The target is an ABM domain-containing protein from Alphaproteobacteria.

Target sequence: MQSLLVGMAPHCRAEPGNLRWDIWQDPSHDGRYVIDELYVDIAGLEAHRTTPHYLDYLGRIPDLADRMAFIVGPVDVR

Starting nanobody binder, numbered sequentially rather than by an antibody scheme: QVQLQESGGGLVQPGGSLRLSCAASGSIFNIDGMGWYRQVPGKERELVATIYISGIIKFADSARGRFTISRGNAKNTVYLQMNNLKPEDTAVYYCWSEKFSVILTLTWGQGTQVTVSS

Folding the sequences together gives this model.
Amino acid sequence: MQSLLVGMAPHCRAEPGNLRWDIWQDPSHDGRYVIDELYVDIAGLEAHRTTPHYLDYLGRIPDLADRMAFIVGPVDVR
Amino acid sequence: QVQLQESGGGLVQPGGSLRLSCAASGSIFNIDGMGWYRQVPGKERELVATIYISGIIKFADSARGRFTISRGNAKNTVYLQMNNLKPEDTAVYYCWSEKFSVILTLTWGQGTQVTVSS
């Protein structure tokens, strides 16, 4: 899991619409990760979902983890 | 909840053709991406083809030129036409879908076996 996420980070950060791709680990639950993603706009997020590295990630996840993902808007974001 | 049902798999000789179908049912509102991955035992699932509501289509290099993907008029059924099949195409083919909403939900089908052998 960690190697997959770390390996895709350069590709995600190179996307024109990406502003943040930070990988966090839950200190209380071994193997649980949180990805903090930020995009210029909704079109940037939609483009991310069509990239080769995103689609590769989707194929690997069934054997690695239960995935949960949310689209949210900023209230106070740096 | 989304449920996916694949059909159309089977045994075919090299150079042959198969057409896979996948029907989505249940809470199918906001399904955006639909498509196909395949898996050989002991390996991760690899992309074959995907199609989005926008009309964007993505293919793996191995499928480009031999496979076509289309979506039914109701947007809840996807078809994969596989031509000029090779032994390397032998795998379990999984339909997948992704909702584009506040919660990004992935759903996988049960898989359909495709075997290319003489």
């Amino acid at each position: 899991m960690q190697s997959l996420l770390v390996g895709m980070a350069p590709h995600c950060r190179a996307e024109p619409g990406n502003l943040r791709w930070d990988i966090w680990q839950d200190p209380s639950h071994d193997g649980r990760y949180v990805i903090d993603e930020l995009y210029v706009d909704i079109a940037g997020l939609e483009a991310h979902r069509t990239t080769p590295h995103y689609l590769d990630y989707l194929g690997r996840i069934p054997d690695l983890a239960d995935r949960m993902a949310f689209i949210v808007g900023p209230v106070d974001v740096r | 909840q989304v449920q996916l049902q694949e059909s159309g798999g089977g045994l075919v000789q090299p150079g042959g053709s198969l057409r896979l179908s996948c029907a989505a049912s249940g809470s199918i509102f906001n399904i955006d991406g639909m498509g196909w991955y395949r898996q050989v035992p002991g390996k991760e699932r690899e992309l074959v083809a995907t199609i989005y509501i926008s009309g964007i289509i993505k293919f793996a290099d191995s499928a480009r030129g031999r496979f076509t993907i289309s979506r039914g008029n109701a947007k809840n059924t996807v078809y994969l036409q596989m031509n000029n099949l090779k032994p390397e195409d032998t795998a379990v083919y999984y339909c997948w879908s992704e909702k584009f909403s506040v919660i990004l939900t992935l759903t996988w089908g049960q898989g359909t076996q495709v075997t290319v052998s003489s």

Every structure and outcome here is a computer model's view of the interface, not a laboratory measurement.

Weaker or stronger: the binder with Y52W in CDR2?

Prediction: Stronger. The tyrosine hydrogen-bonds to the backbone of target R49 and rests against target T50. Tryptophan gives up that bond but lies against both residues, so its broader ring probably makes up the difference. Binder I56 also reaches target T50, while binder L106 loses touch with target R67. This variant becomes the reference, the best design so far, on which the next round builds.

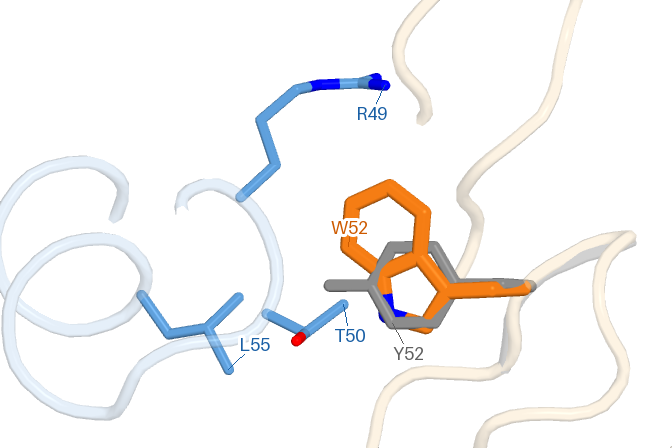
Y52W beside target R49, T50 and L55, with the old side chain gray, the new one orange and target residues blue. Dashes in these pictures mark polar contacts in a single prediction; the discussion ignores those that don't recur across predictions.

Could you tell me whether D32P in CDR1 plus E98I in CDR3 is likely to hurt the interaction?

Prediction: Yes, it likely hurts badly. In the reference, both acids form salt bridges with target R49, and E98 also pairs with target R67 and hydrogen-bonds to target Y54. Proline and isoleucine can do none of this, which may be why no reliable bound arrangement emerges. The round cannot say which swap costs more, and neither is kept.

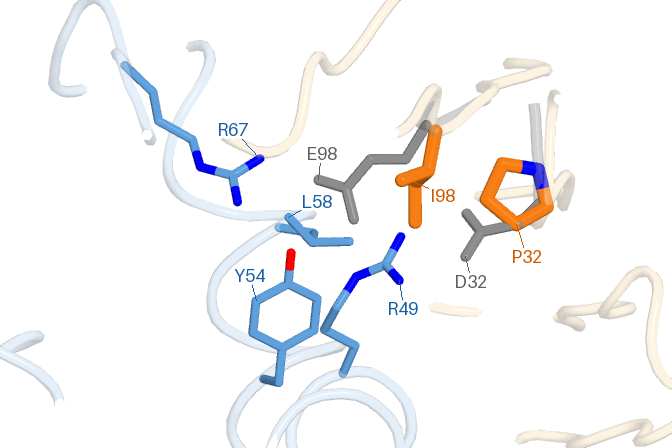
D32P and E98I laid onto the reference pose, near target R49, Y54 and R67.

Is the CDR3 variant L106F worth synthesizing if my goal is tighter binding?

Prediction: No, it probably binds worse. The leucine sits against target L58 and I61, whereas the phenylalanine variant cannot be placed with confidence. A rigid ring may be too bulky for this spot, so the leucine stays.

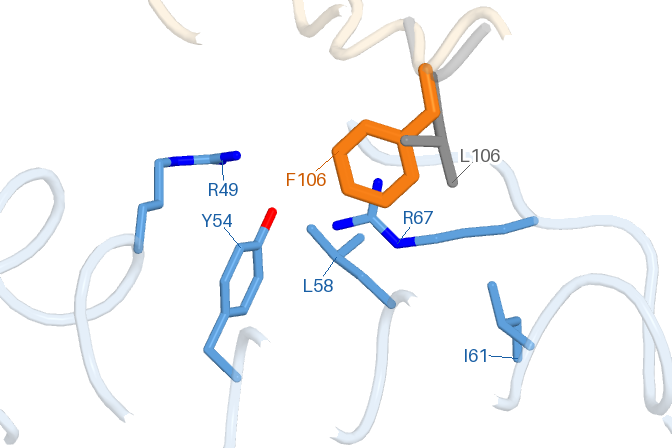
L106F near target L58, I61 and R67.

True or false: K58R in CDR2 with I103T in CDR3 would cost the binder some of its binding.

Prediction: False; it gains binding. Like the lysine, arginine leans on target L55, but it also touches target T50 and hydrogen-bonds to its backbone. Threonine keeps the isoleucine's contact with target F70, and binder R45 loses target P62. The new hydrogen bond is a plausible source of the gain, though the swaps are not tested apart. Both join the reference.

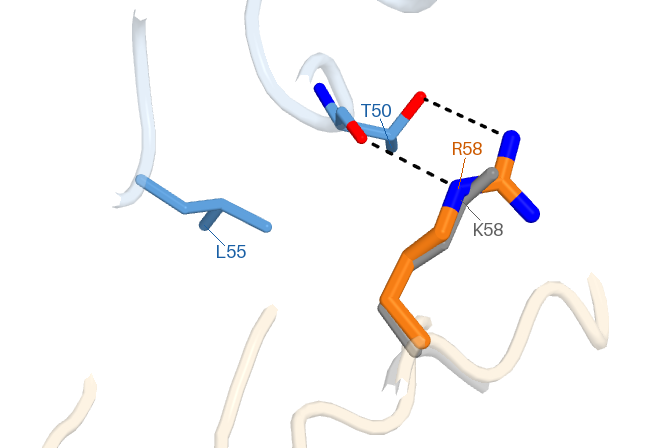
K58R with target T50 and L55.

With L104V in CDR3, is binding tightened or loosened?

Prediction: Loosened, by the look of it. Valine keeps the backbone hydrogen bond to target A69 and still touches target A69 and I71, but it misses target R49, which leucine reaches. Binder R45 regains target P62. The smaller side chain may fill the space less well, and the reference is unchanged.

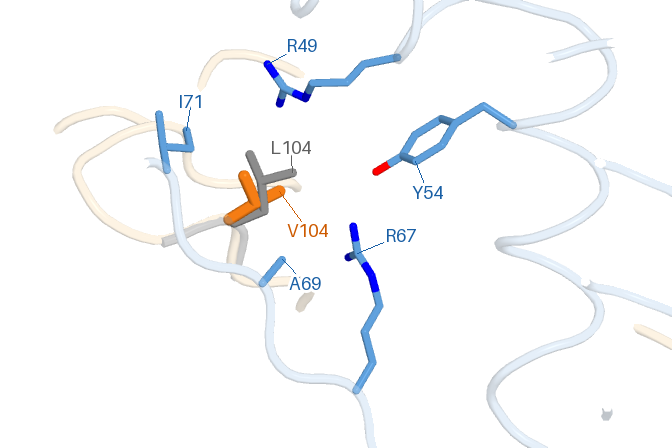
L104V among target R49, A69 and I71.

Could L106D in CDR3 cost the binder some of its grip?

Prediction: No, the grip tightens. By this round the leucine touches only target L58. Aspartate instead forms a salt bridge with target R67, and binder E98 settles against target Y54. With an arginine so close, negative charge seems more useful here than the hydrophobic bulk of leucine or phenylalanine. The swap is carried forward.

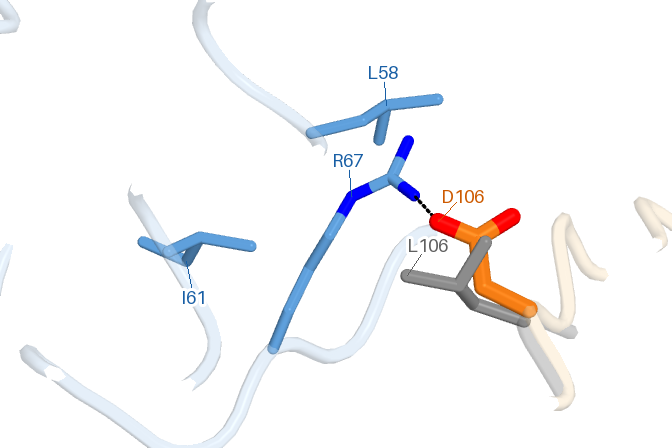
L106D near target L58 and R67.

Weaker or stronger: the binder with E98K and F100M, both in CDR3?

Prediction: Much weaker. Lysine puts a positive charge where glutamate pairs with target R49 and R67. Methionine replaces a ring that nestles among target I42, L45, R49 and I71 with a flexible chain. No dependable pose results. Charge repulsion and poorer packing could each contribute, and both swaps are dropped.

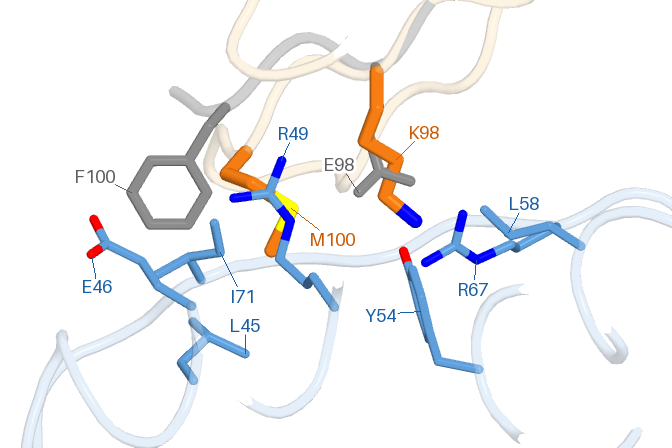
E98K and F100M laid onto the reference pose, near target L45, R49, R67 and I71.

Would you mind saying whether W96E with F100V, both in CDR3, is likely to hurt the interaction?

Prediction: Yes, it likely does severe harm. Binder W96 covers target L58, and binder F100 fills the largely hydrophobic patch around target I42, L45 and I71. Glutamate is a poor partner for leucine, and valine is probably too small to stand in for the ring. With both aromatics gone, the model finds no convincing fit, and the reference stands.

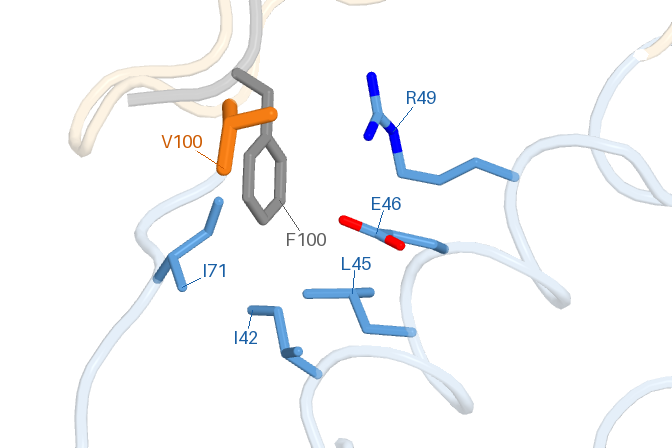
F100V laid onto the reference pose, near target I42, L45, R49 and I71.

If I want tighter binding, is R58I in CDR2 with L104P in CDR3 worth making?

Prediction: No, it probably binds far worse. Isoleucine still touches target T50 and L55 but cannot make the arginine's hydrogen bond. Proline has no backbone NH to donate, and position 104 loses its bond to target A69 and its packing, merely grazing target R67. Binder T50 also parts from target L55, and binder E98 no longer lies against target Y54. Either swap could contribute, and neither is adopted.

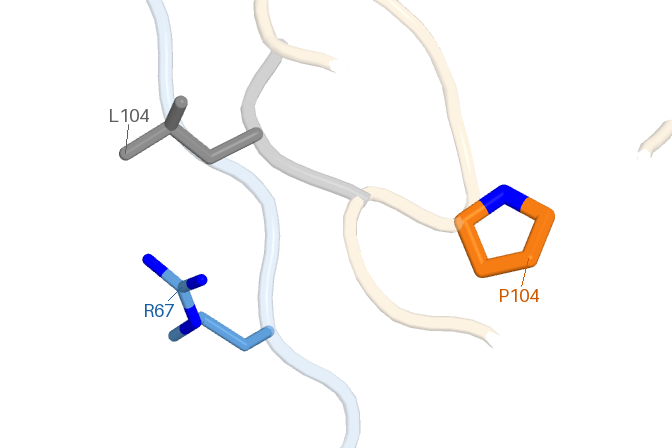
L104P near target R67, with the old binder laid onto the new pose.

True or false: V102K with L104I, both in CDR3, would sacrifice some binding.

Prediction: False; binding improves. Position 102 holds target I71 through a backbone hydrogen bond, which lysine preserves. Isoleucine keeps the bond to target A69 and the packing against target A69 and I71. Binder E98 gains packing with target R49, and binder F100 with target E46. Like valine earlier, isoleucine misses target R49, so that loss alone seems not to decide the outcome. The pair enters the reference with the credit unassigned.

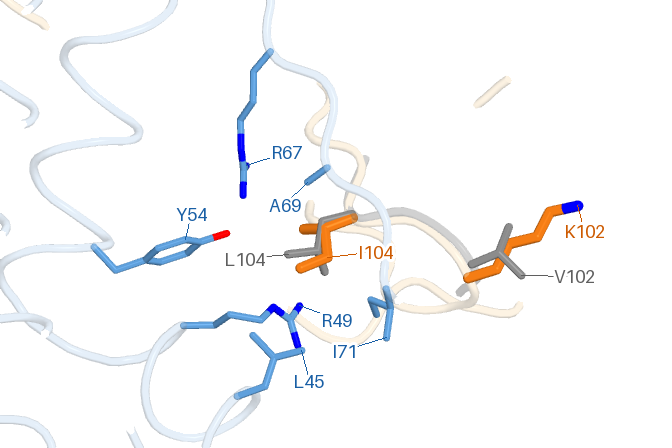
V102K and L104I near target R49, A69 and I71.

With K99T in CDR3, is binding tightened or loosened?

Prediction: Seemingly neither. The lysine has no lasting contact with the target, and threonine only brushes target R49, apparently too lightly to matter. The reference keeps its lysine.

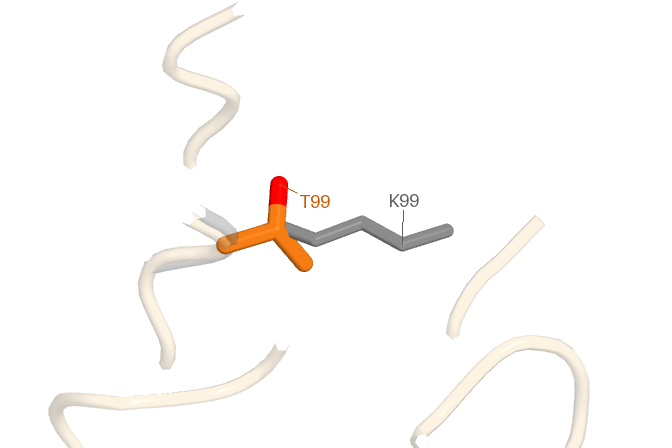
K99T, with no target residue close enough to draw.

Could R58N in CDR2 with E98F in CDR3 cost the binder some of its grip?

Prediction: Yes, the grip loosens greatly. Phenylalanine cannot reproduce the glutamate's salt bridges to target R49 and R67 or its hydrogen bond to target Y54. Asparagine may be too short to reach the backbone of target T50 as arginine does. The variant has no trustworthy pose to separate these effects, and it is set aside.

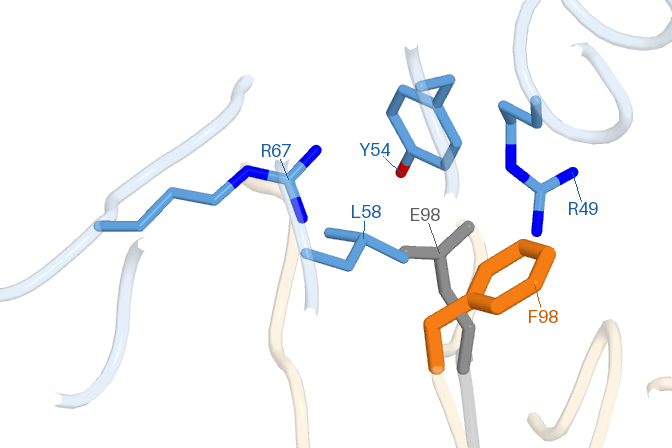
E98F laid onto the reference pose, near target R49, Y54 and R67.

Weaker or stronger: the binder with I28T in CDR1?

Prediction: Neither. The position makes no consistent contact with the target as isoleucine or as threonine, which probably explains the indifference. The swap is not kept.

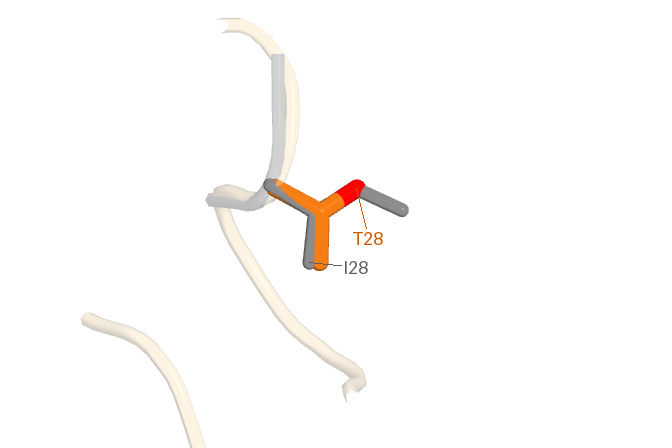
I28T, with no target residue close enough to draw.

Could you let me know whether E98D with T103V, both in CDR3, is likely to hurt the interaction?

Prediction: Yes, it likely hurts a great deal. Aspartate keeps the charge and the salt bridge to target R49 but loses target R67 and Y54. Valine touches target F70 just as threonine does, while binder I104 loses its packing on target A69. The shorter acid is the likelier cause, suggesting that reach matters as well as charge, though it is not tested alone. The reference holds.

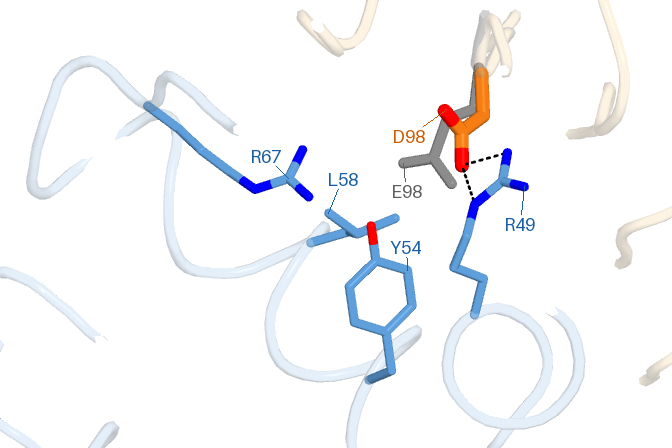
E98D near target R49, Y54 and R67.

Is the CDR2 variant T50F worth synthesizing for tighter binding?

Prediction: No, it probably binds much worse. Binder T50 fits against target L55. Phenylalanine, for all its size, hardly meets that leucine, and binder I56 loses contact with target T50. The ring may crowd its neighbours and disturb the fit, so threonine stays.

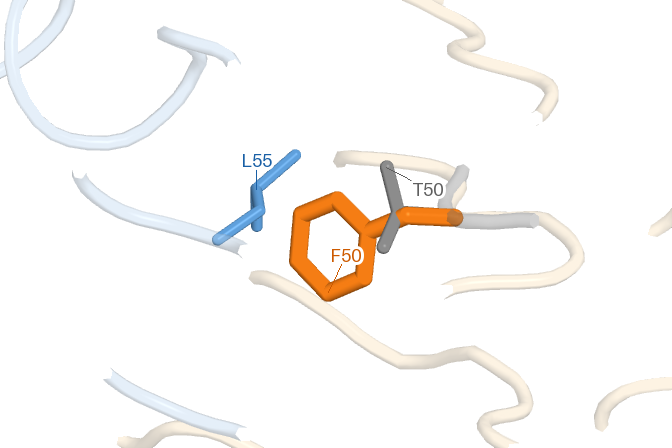
Binder T50F beside target L55.

True or false: I53R in CDR2 would cost the binder some of its binding.

Prediction: False; binding is retained at about the same level. Neither isoleucine nor arginine steadily engages the target, so the added charge seems to find no partner. The reference remains as it is.

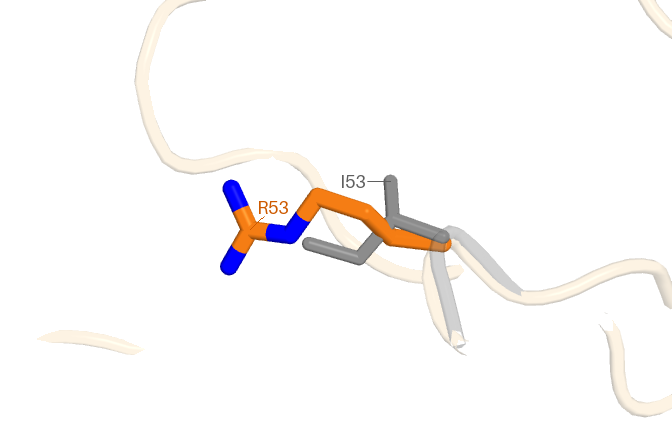
I53R, with no target residue close enough to draw.

The best design overall carries Y52W, K58R, V102K, I103T, L104I and L106D. It is predicted to bind far better than the start, with moderate confidence in the modelled interface.

Final sequence: QVQLQESGGGLVQPGGSLRLSCAASGSIFNIDGMGWYRQVPGKERELVATIWISGIIRFADSARGRFTISRGNAKNTVYLQMNNLKPEDTAVYYCWSEKFSKTITDTWGQGTQVTVSS

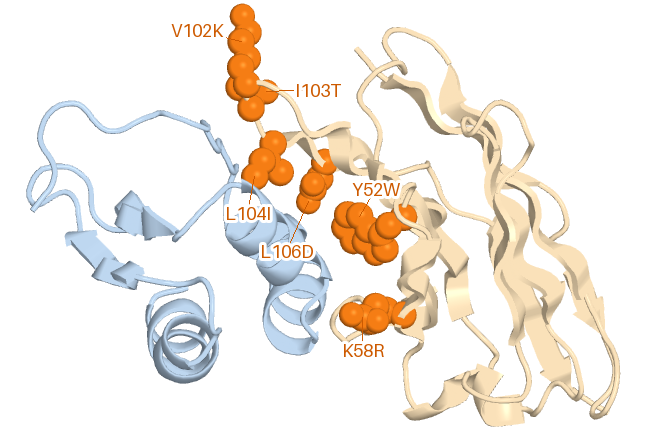
The final complex, with the target pale blue, the binder pale orange and side chains that differ from the start as orange spheres.

What does this target want from a binder?

The predictions favor acids facing target R49 and R67: binder D32, D106 and especially E98, which spans both arginines and bonds to target Y54. They favor large hydrophobic side chains on the target's helices, with binder F100 against I42 and L45, binder W96 on L58, and binder W52 over R49 and T50. Around target L55, binder Y37 and L47 supply packing, binder position 50 suits a small residue, and an arginine at binder 58 reaches the backbone of target T50. Binder positions 102 and 104 should keep their backbone bonds to target I71 and A69, with leucine or isoleucine at 104.

The predictions disfavor phenylalanine at binder 50 or 106 and valine at 104. Replacing E98, shrinking the aromatics at 96 and 100, or putting proline at 104 also looks risky, though each is seen only in paired swaps. The swaps tried at binder 28, 53 and 99 make little predicted difference.